# Design review: a nanobody against an Actinomycetes sulfurtransferase

The target was a sulfurtransferase from Actinomycetes, possibly a single domain of the protein. The nanobody's site consisted mostly of loops, bringing together residues near the N-terminus, an internal loop and the C-terminal tail.

Target sequence: MGADALERVAVVVDARAPERFRGEAEPVDPVAGHVPGAVNVDTARNLDNHGHFRGAAELRELYAGVGATEGADVAAYCGSGVTATHDILAMEVAGIHSALFASSWSGWVADPEHPVERG

Starting nanobody: QVQLVESGGGLVQAGGSLRLSCAASGFTFRVWRMEWYRQAPGKEREGLASITPNGHGTRYADSVKGRFTISRDNAKNTVYLQMNSLKPEDTAVYYCNVKGTLRSRGDYNYWGQGTQVTVSA

The two are predicted to dock like this:
């Protein structure tokens, strides 16, 4: 989905590391931060200590904690649109439908009139 | 040129209700978080409510939680504050606010001129 479609979803999930979300580090793009109103679930949180996906109930609790529940309209993004599919798959395991904002953070900040949030 | 114009203030008795509006122009309203603040005489400006661009995320100061409701209409470029169960201590000038960061201009912080709300005992 494109950036204009994000206004139609209830929850926008940022799949990047927390320090990129908060605007404390940005190794790739010219502006640090996140899409206004987004919540953060780092892809690492989908995995147990052995690198396997957590179980459906655990993932459901994780995503409910940021407002992403079954029946909600959810979109996910990351830096360039590839790693956000990890959160989308985790949400699918949890029974939560979500869509990809494919152009992600790089696409958002390519428009210099798009606002950025930090923290 | 960013403009924020508050309206709907006035005099109301304690226990009453008012609905404030803030008409926005000069920016792409639908992608910005909007907030309401107030300032009583001799006090610091107080943040009251915040709403995400899509309207689904809201946050409230404890002093107004349960009594005030923030909402927005992106088709009309307008943010609202529904104020119920008003108390004399709610007497203040009420401001809407847009702030954030733009790649093109850096930090961005605009205020309306405010609307007076007076709650009589």
């Amino acid at each position: 989905m494109g950036a204009d479609a994000l206004e139609r979803v209830a929850v926008v999930v940022d799949a990047r590391a927390p320090e990129r979300f908060r605007g404390e580090a940005e190794p790739v793009d010219p502006v640090a931060g996140h899409v206004p109103g987004a919540v953060n679930v780092d892809t690492a949180r989908n995995l147990d200590n052995h690198g396997h996906f957590r179980g459906a109930a655990e993932l459901r609790e994780l995503y409910a904690g940021v407002g992403a529940t079954e029946g909600a309209d959810v979109a996910a993004y990351c830096g360039s649109g590839v790693t956000a599919t990890h959160d989308i798959l985790a949400m699918e395991v949890a029974g939560i439908h979500s869509a990809l904002f494919a152009s992600s953070w790089s696409g958002w900040v390519a428009d210099p009139e798009h606002p950025v949030e930090r923290g | 040129q960013v403009q924020l114009v508050e309206s709907g203030g006035g005099l109301v008795q304690a226990g009453g209700s008012l609905r404030l509006s803030c008409a926005a122009s000069g920016f792409t309203f639908r992608v910005w978080r909007m907030e309401w603040y107030r300032q009583a005489p001799g006090k610091e400006r107080e943040g009251l409510a915040s709403i995400t661009p899509n309207g689904h995320g809201t946050r409230y100061a404890d002093s107004v939680k349960g009594r005030f409701t923030i909402s927005r209409d992106n088709a009309k470029n307008t943010v609202y504050l529904q104020m119920n169960s008003l108390k004399p201590e709610d007497t203040a000038v009420y401001y809407c606010n847009v702030k954030g960061t733009l790649r093109s201009r850096g930090d961005y912080n605009y205020w309306g001129q405010g609307t007076q709300v007076t709650v009589s005992a």

Nothing was measured in the lab: all structures and outcomes were computed predictions. Numbering runs sequentially along each chain and follows no antibody scheme.

In the starting model, the binder's CDR1 reached target Glu7, Trp108, Pro115 and Glu117. CDR2 lay against target Glu7, Val9, Ala10, Pro36 and Gly37, while CDR3 followed the tail between Val109 and Val116 and also touched target Val31. Each mutant was compared with the parent sequence, meaning the best design at that point, and only improvements were carried forward.

## CDR2 at the N-terminal segment, and the flanking loops

With N54G, predicted binding deteriorated relative to the parent sequence. Binder Asn54, in CDR2, had rested against target Glu7 and hydrogen-bonded to the backbone of Val9. Glycine kept no stable contact. Losing the amide probably removed an anchor, and glycine may also have made the loop more flexible.

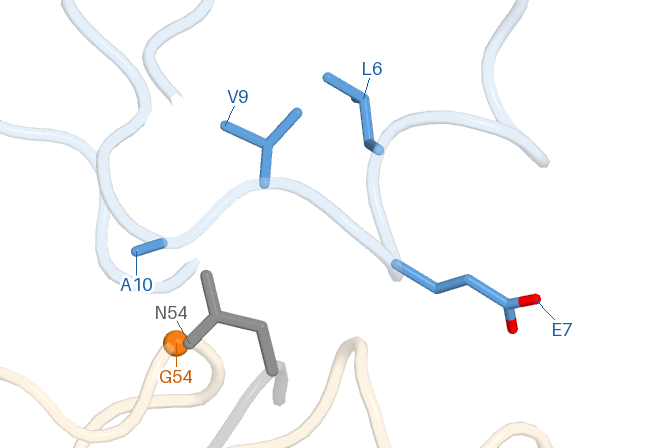
N54G, with the old side chain in gray, the new residue in orange and target Leu6, Glu7, Val9 and Ala10 in blue. Throughout, dashed lines are the polar contacts of just the one model drawn; the discussion ignores those that don't recur across predictions.

The double substitution R30K+L102P diminished modelled binding. In CDR1, Arg30 had formed a salt bridge with target Glu7, which lysine only grazed. In CDR3, Leu102 had packed against target Glu113, whereas proline just brushed Pro112, His114 and Pro115. Both positions lost contact, so either could have been responsible.

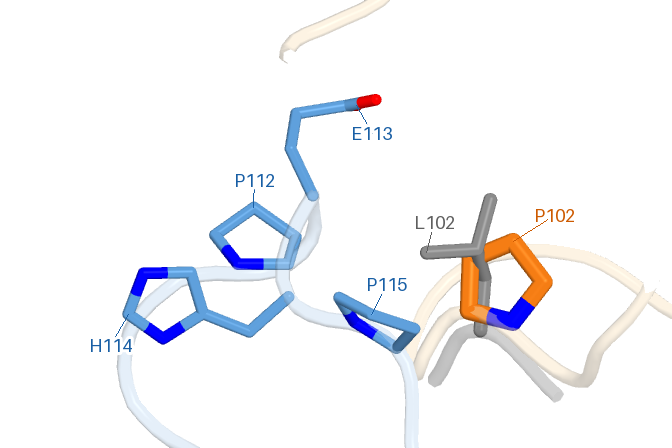
L102P beside target Pro112, Glu113, His114 and Pro115.

With R30K+T101I, the binder's predicted hold was essentially unchanged. Lys30 again made only glancing contact, here with target Asp4 and Glu7. In CDR3, Ile101 kept threonine's backbone-to-backbone hydrogen bond with target Val116 and added packing against Val116 and Arg118. That packing may have offset the lost salt bridge, or both substitutions may have mattered little. Neither was retained.

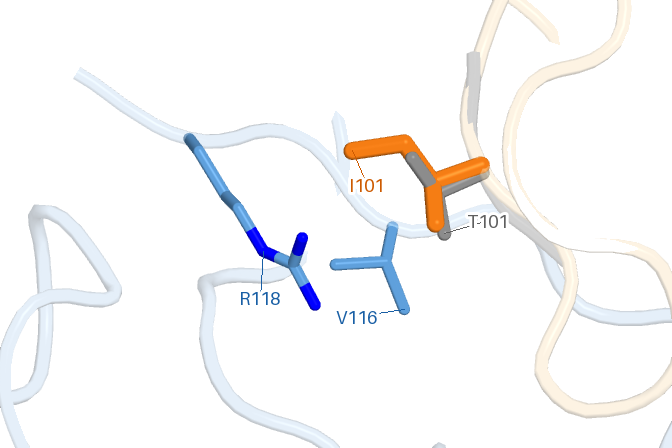
T101I beside target Val116 and Arg118.

When N54M was applied, binding was predicted to weaken. Methionine lay against target Leu6 and Val9 but gave up asparagine's hydrogen bond to the Val9 backbone. Binder Arg30 also gained a salt bridge with target Asp4. Those additions were not enough, which suggested that this stretch of target backbone was better served by a polar partner than by a hydrophobic one.

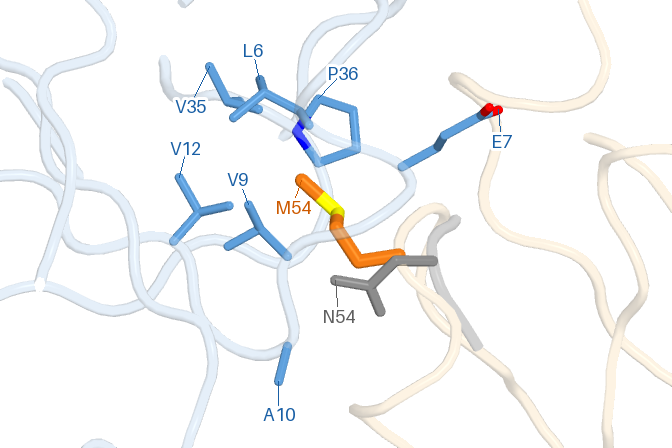
N54M among target residues including Leu6, Glu7, Val9 and Ala10.

## Around target Pro115 and the neighboring CDR2 contacts

L102M brought no appreciable change in computed binding and was not kept. Methionine packed against target Glu113 as leucine had. A flexible, nonpolar side chain of similar size apparently covered that surface equally well.

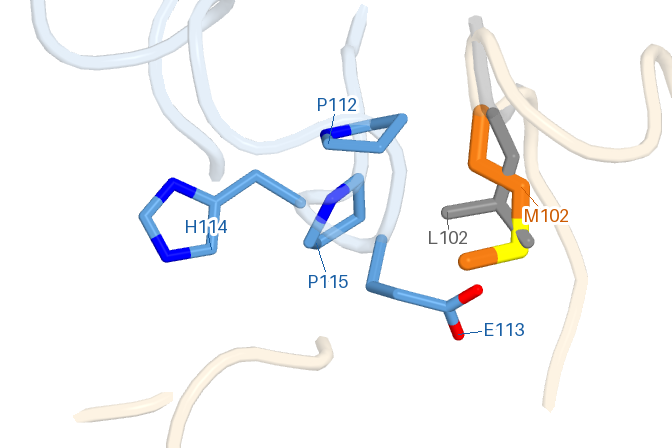
L102M beside target Pro112, Glu113, His114 and Pro115.

The V31L mutant was predicted to enhance affinity and became the parent sequence. Binder Val31, in CDR1, had touched target Trp108 and Pro115, while leucine kept only Pro115. Elsewhere, binder Thr101 gained a hydrogen bond to target Arg118, and binder Arg105 lost its salt bridge with target Glu113. The longer side chain may have subtly reseated the loops, but the contacts gave no clear explanation.

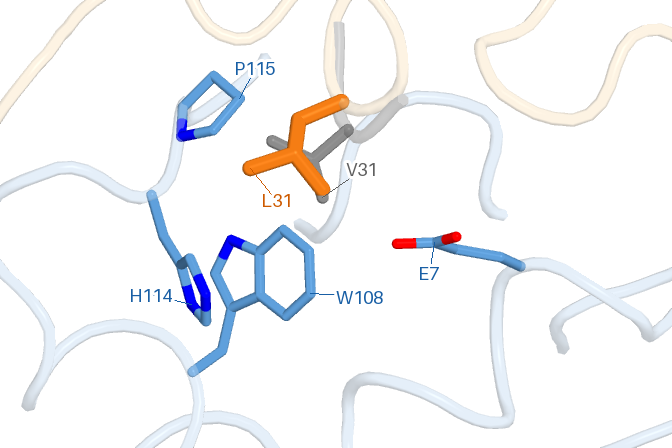
V31L with target Glu7, Trp108, His114 and Pro115.

With L31V+T52Y, predicted binding deteriorated sharply. Binder Leu31 had sat against target Pro115, and Thr52 of CDR2 against target Gly37, but the mutant could not be placed reliably on the target. Because L31V restored the original valine, this sequence differed from the starting design only by T52Y. That implicated tyrosine in the loss of a defined complex, plausibly because its ring was too large for the space beside Gly37.

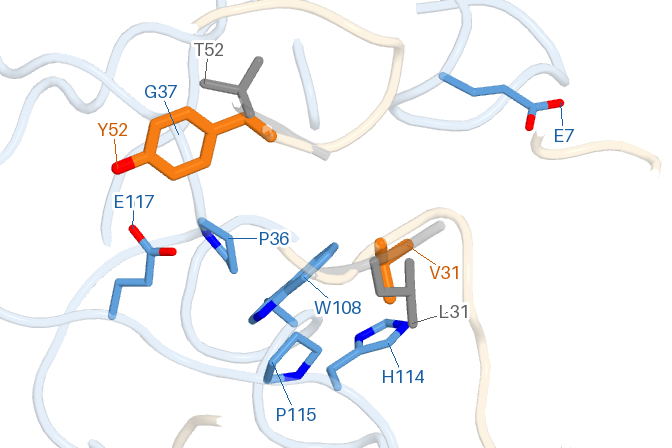
L31V+T52Y with target residues including Pro36, Gly37, Trp108 and Pro115.

N54D greatly diminished modelled binding. The parent's Asn54 hydrogen-bonded to the backbone of target Val9, while the mutant gave no trustworthy binding geometry. Aspartate has nearly the shape of asparagine, but its charged side chain cannot donate a hydrogen bond. That deficit, perhaps with repulsion from nearby target Glu7, was a likely cause.

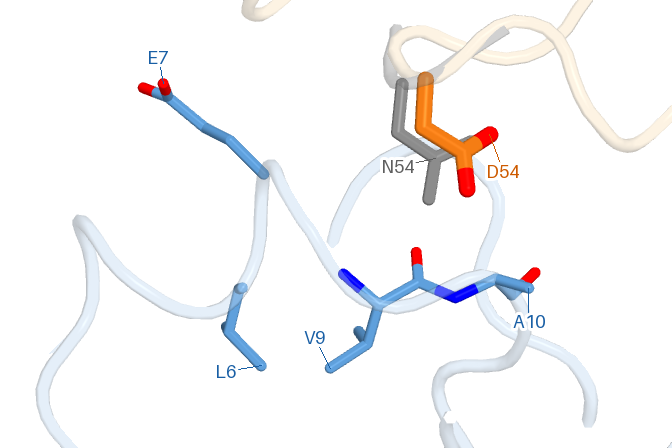
N54D with target Leu6, Glu7, Val9 and Ala10.

With L31M, the computed hold on the target stayed about the same, so leucine remained. Methionine preserved the contact with target Pro115 and also reached His114. This CDR1 position seemed to accept either of the longer nonpolar side chains, with no evident benefit from the extra contact.

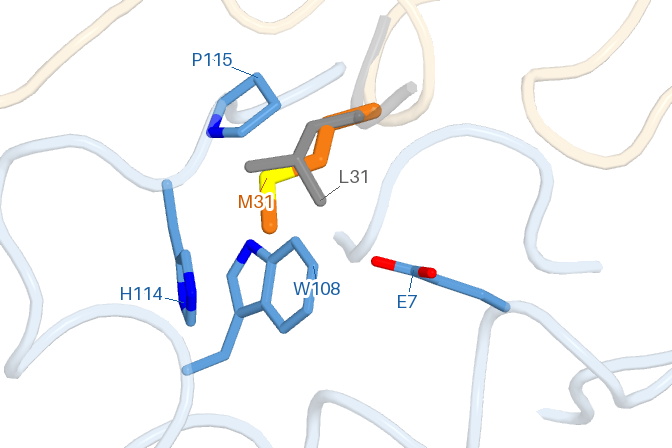
L31M with target Glu7, Trp108, His114 and Pro115.

## The contacts at target Val116 and Gly37

When T101N was applied, binding was expected to persist largely unchanged, and the parent sequence was kept. Asparagine lost threonine's hydrogen bond to target Arg118 but still lay against that residue and maintained the backbone pairing with Val116. The bond to Arg118 therefore appeared dispensable.

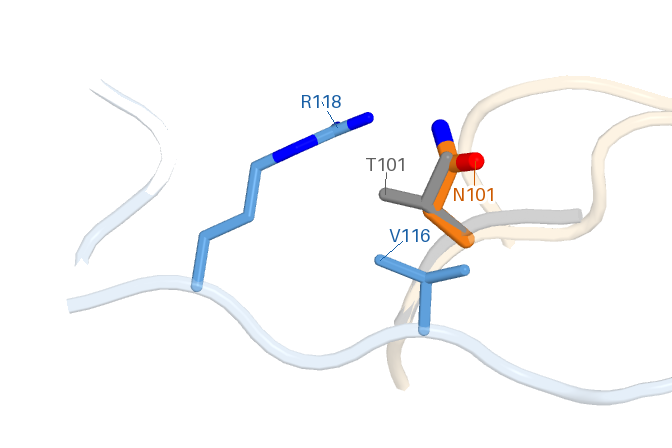
T101N beside target Val116 and Arg118.

T52I+T101V was a predicted improvement on the parent sequence, and both substitutions were carried forward. Binder Ile52 sat against target Gly37, as threonine had. Binder Val101 kept the backbone bond to target Val116 and the packing against Arg118, lost the hydrogen bond to Arg118, and added packing against Val116. Each substitution replaced a threonine with a nonpolar, similarly branched residue, which may have made burial more favorable. Neither was tested alone, so the credit could not be divided.

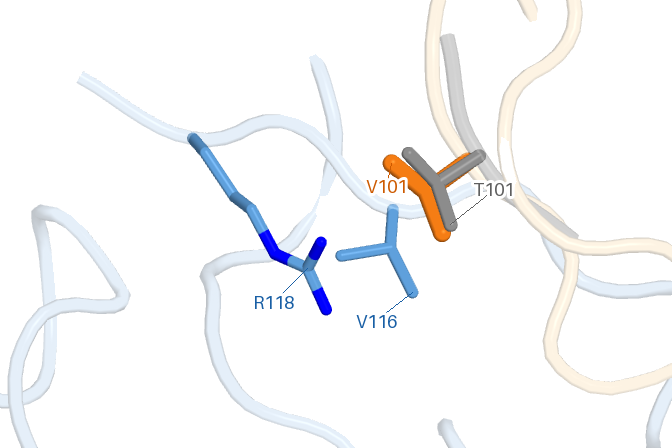
T101V beside target Val116 and Arg118.

The I52R mutant was predicted to lower affinity substantially. Arginine still touched target Gly37 and even hydrogen-bonded to its backbone, but in CDR3, Arg103 lost its bond to the backbone of target Ala110. Accommodating a long, charged side chain may have displaced the binder. Together with the tyrosine result, this suggested limited room at binder position 52.

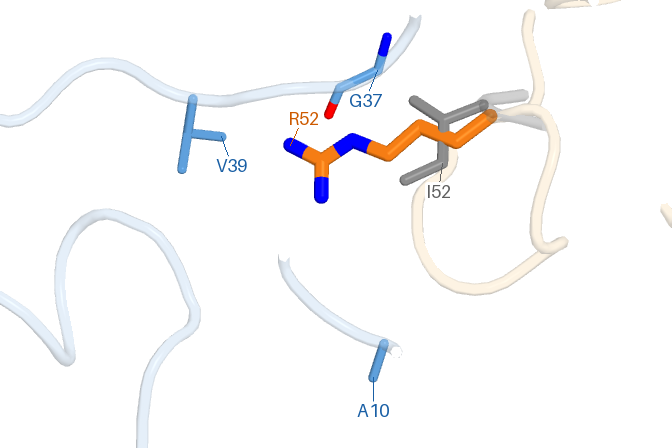
I52R with target Ala10, Gly37 and Val39.

## CDR3 along target Pro112 and Glu113, and the framework

With L102F, computed binding deteriorated markedly. Phenylalanine kept leucine's contact with target Glu113 and added Pro115, while binder Arg105 regained its salt bridge with Glu113. However, binder Arg103 lost its bond to target Ala110 and its packing against Pro112, and binder Ser104 lost its backbone pairing with Pro112. The ring seemed to gain its own contact by levering neighboring residues off the target.

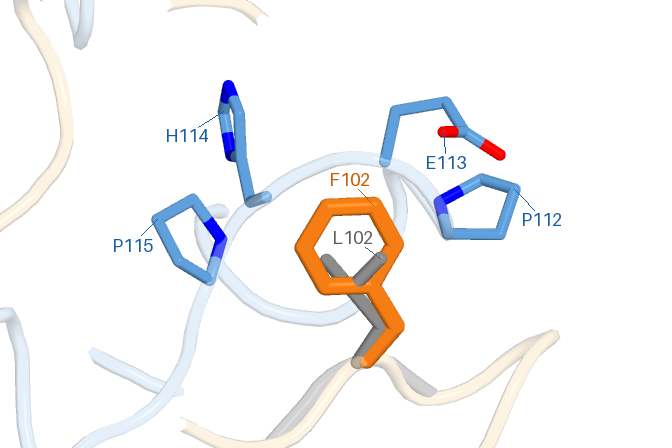
L102F beside target Pro112, Glu113, His114 and Pro115.

S104D enhanced modelled binding and entered the parent sequence. In CDR3, Ser104 had packed against target Pro112 and hydrogen-bonded to both its backbone and Glu113. Aspartate merely skimmed Pro112. The contacts did not explain the gain, although an effect on the shape of this arginine-rich loop was conceivable.

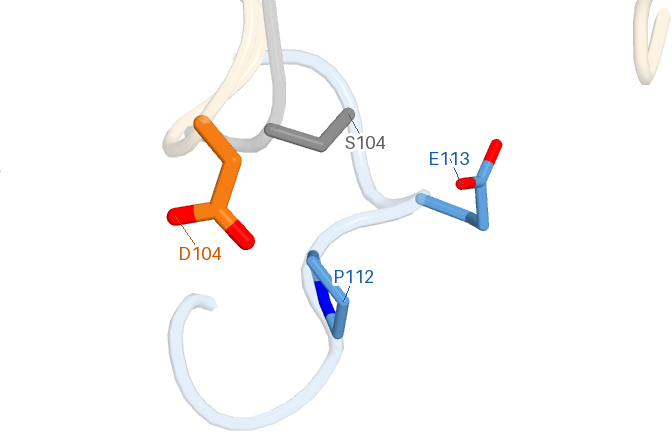
S104D beside target Pro112 and Glu113.

With L48V, the predicted hold was about the same, and the substitution was dropped. Neither leucine nor valine at this framework position made lasting contact with the target, consistent with a conservative change away from the interface.

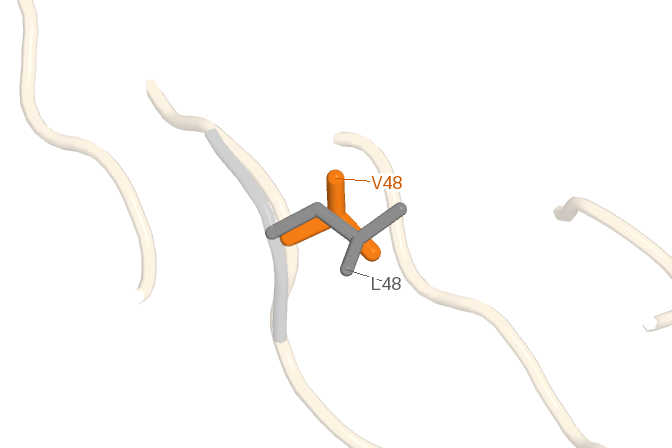
L48V, with no target residue close enough to be drawn.

When L102Q was applied, binding was predicted to weaken. Glutamine exchanged leucine's packing against target Glu113 for a hydrogen bond to that residue's backbone. Since methionine had been tolerated and phenylalanine had not, this CDR3 position appeared to favor a medium-sized aliphatic side chain, even beside an acidic residue.

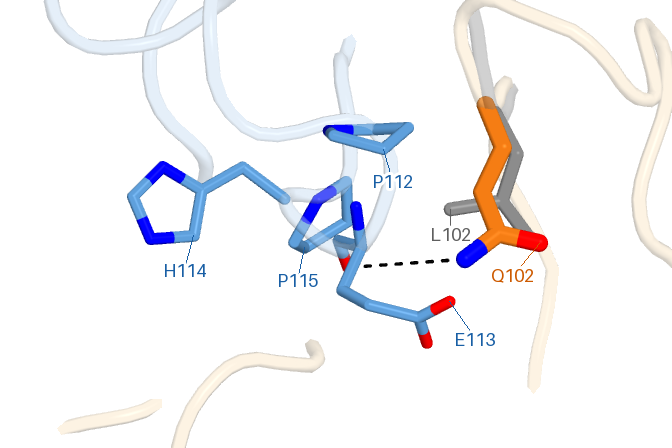
L102Q beside target Pro112, Glu113, His114 and Pro115.

## CDR1 at target Pro115 and CDR3 near target Val109

The reversion L31V was predicted to lower affinity. In this parent sequence, binder Leu31 spanned target Glu7 and Pro115, whereas valine settled against Trp108 and Pro115. Binder Asn54 picked up contact with target Glu7, and binder Arg33 lost its packing against target Glu117. The result agreed with the earlier preference for leucine and again suggested that side-chain length influenced how CDR1 was seated.

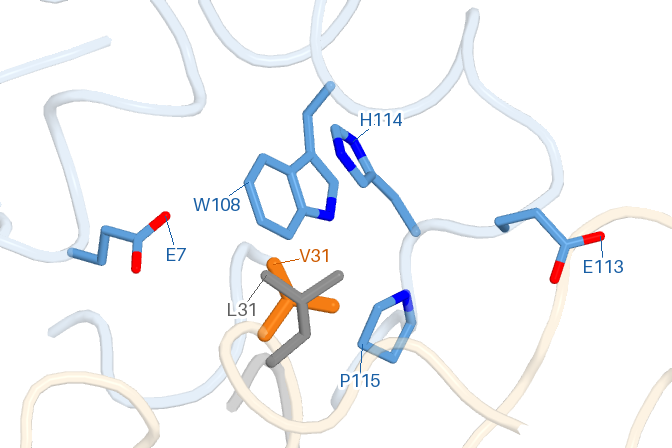
L31V with target Glu7, Trp108, Glu113, His114 and Pro115.

With L31K+R103P, computed binding deteriorated. Binder Lys31 gave up leucine's contact with target Glu7, formed a salt bridge with Asp4 and lay along His114 and Pro115. Binder Arg103 had packed against target Val31 and Pro112 and hydrogen-bonded to the backbones of Val109 and Ala110; proline kept only the Pro112 contact. Those lost bonds were a plausible cause, though a contribution from lysine could not be excluded.

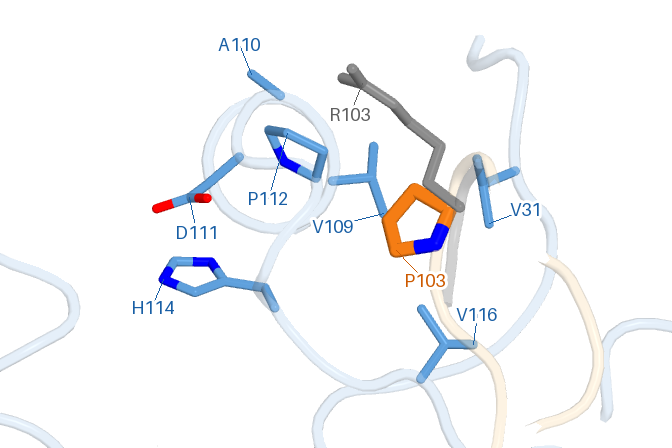
R103P among target residues including Val31, Val109, Ala110 and Pro112.

R103S also diminished predicted binding. Serine still touched target Val31 but lost the Pro112 packing and both backbone partners, Val109 and Ala110. A new bond from binder Arg105 to the backbone of target Pro112 did not compensate. Arginine probably suited this spot because it could reach the end of a target helix, where exposed carbonyls favor a positively charged hydrogen-bond donor.

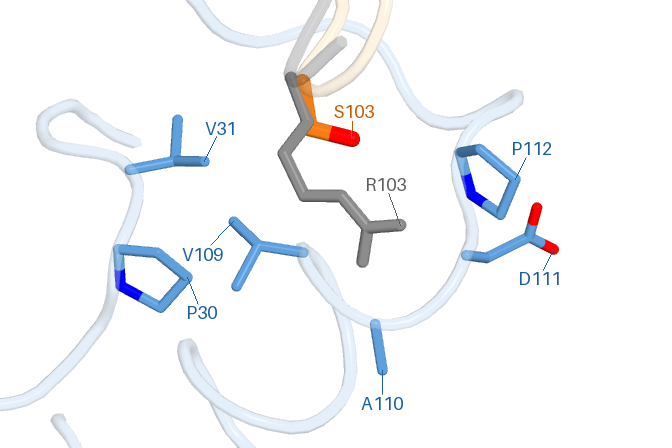
R103S among target residues including Val31, Val109, Ala110 and Pro112.

## The interface as a whole

The best design carried V31L+T52I+T101V+S104D. It was predicted to bind far better than the starting nanobody, and its interface was modelled with confidence.

Final nanobody: QVQLVESGGGLVQAGGSLRLSCAASGFTFRLWRMEWYRQAPGKEREGLASIIPNGHGTRYADSVKGRFTISRDNAKNTVYLQMNSLKPEDTAVYYCNVKGVLRDRGDYNYWGQGTQVTVSA

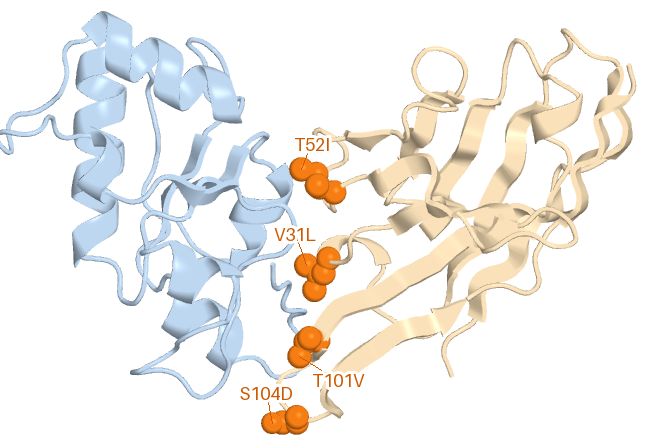
The final complex, with the target in pale blue, the binder in pale orange and side chains that differ from the start as orange spheres.

The predictions favored a binder that hydrogen-bonded to the target's backbone: Asn54 to target Val9 and Ala10, Arg103 to target Val109 and Ala110, and the main chain of residue 101 to target Val116. The best model also had salt bridges from binder Arg30, Arg33 and Arg105 to target Glu7, Glu117 and Glu113, respectively, although their individual value was not isolated. Binder Trp32, Pro53 and His56 supplied packing and were never varied.

Around those anchors, the predictions favored aliphatic side chains of the appropriate size: leucine or methionine at binder positions 31 and 102, and isoleucine at 52 together with valine at the otherwise tolerant 101. Aspartate was preferred to serine at 104, for unclear reasons. They argued against shortening residue 31 to valine, placing tyrosine or arginine at 52, placing phenylalanine or glutamine at 102, and giving up the side-chain hydrogen-bond donors at 54 and 103.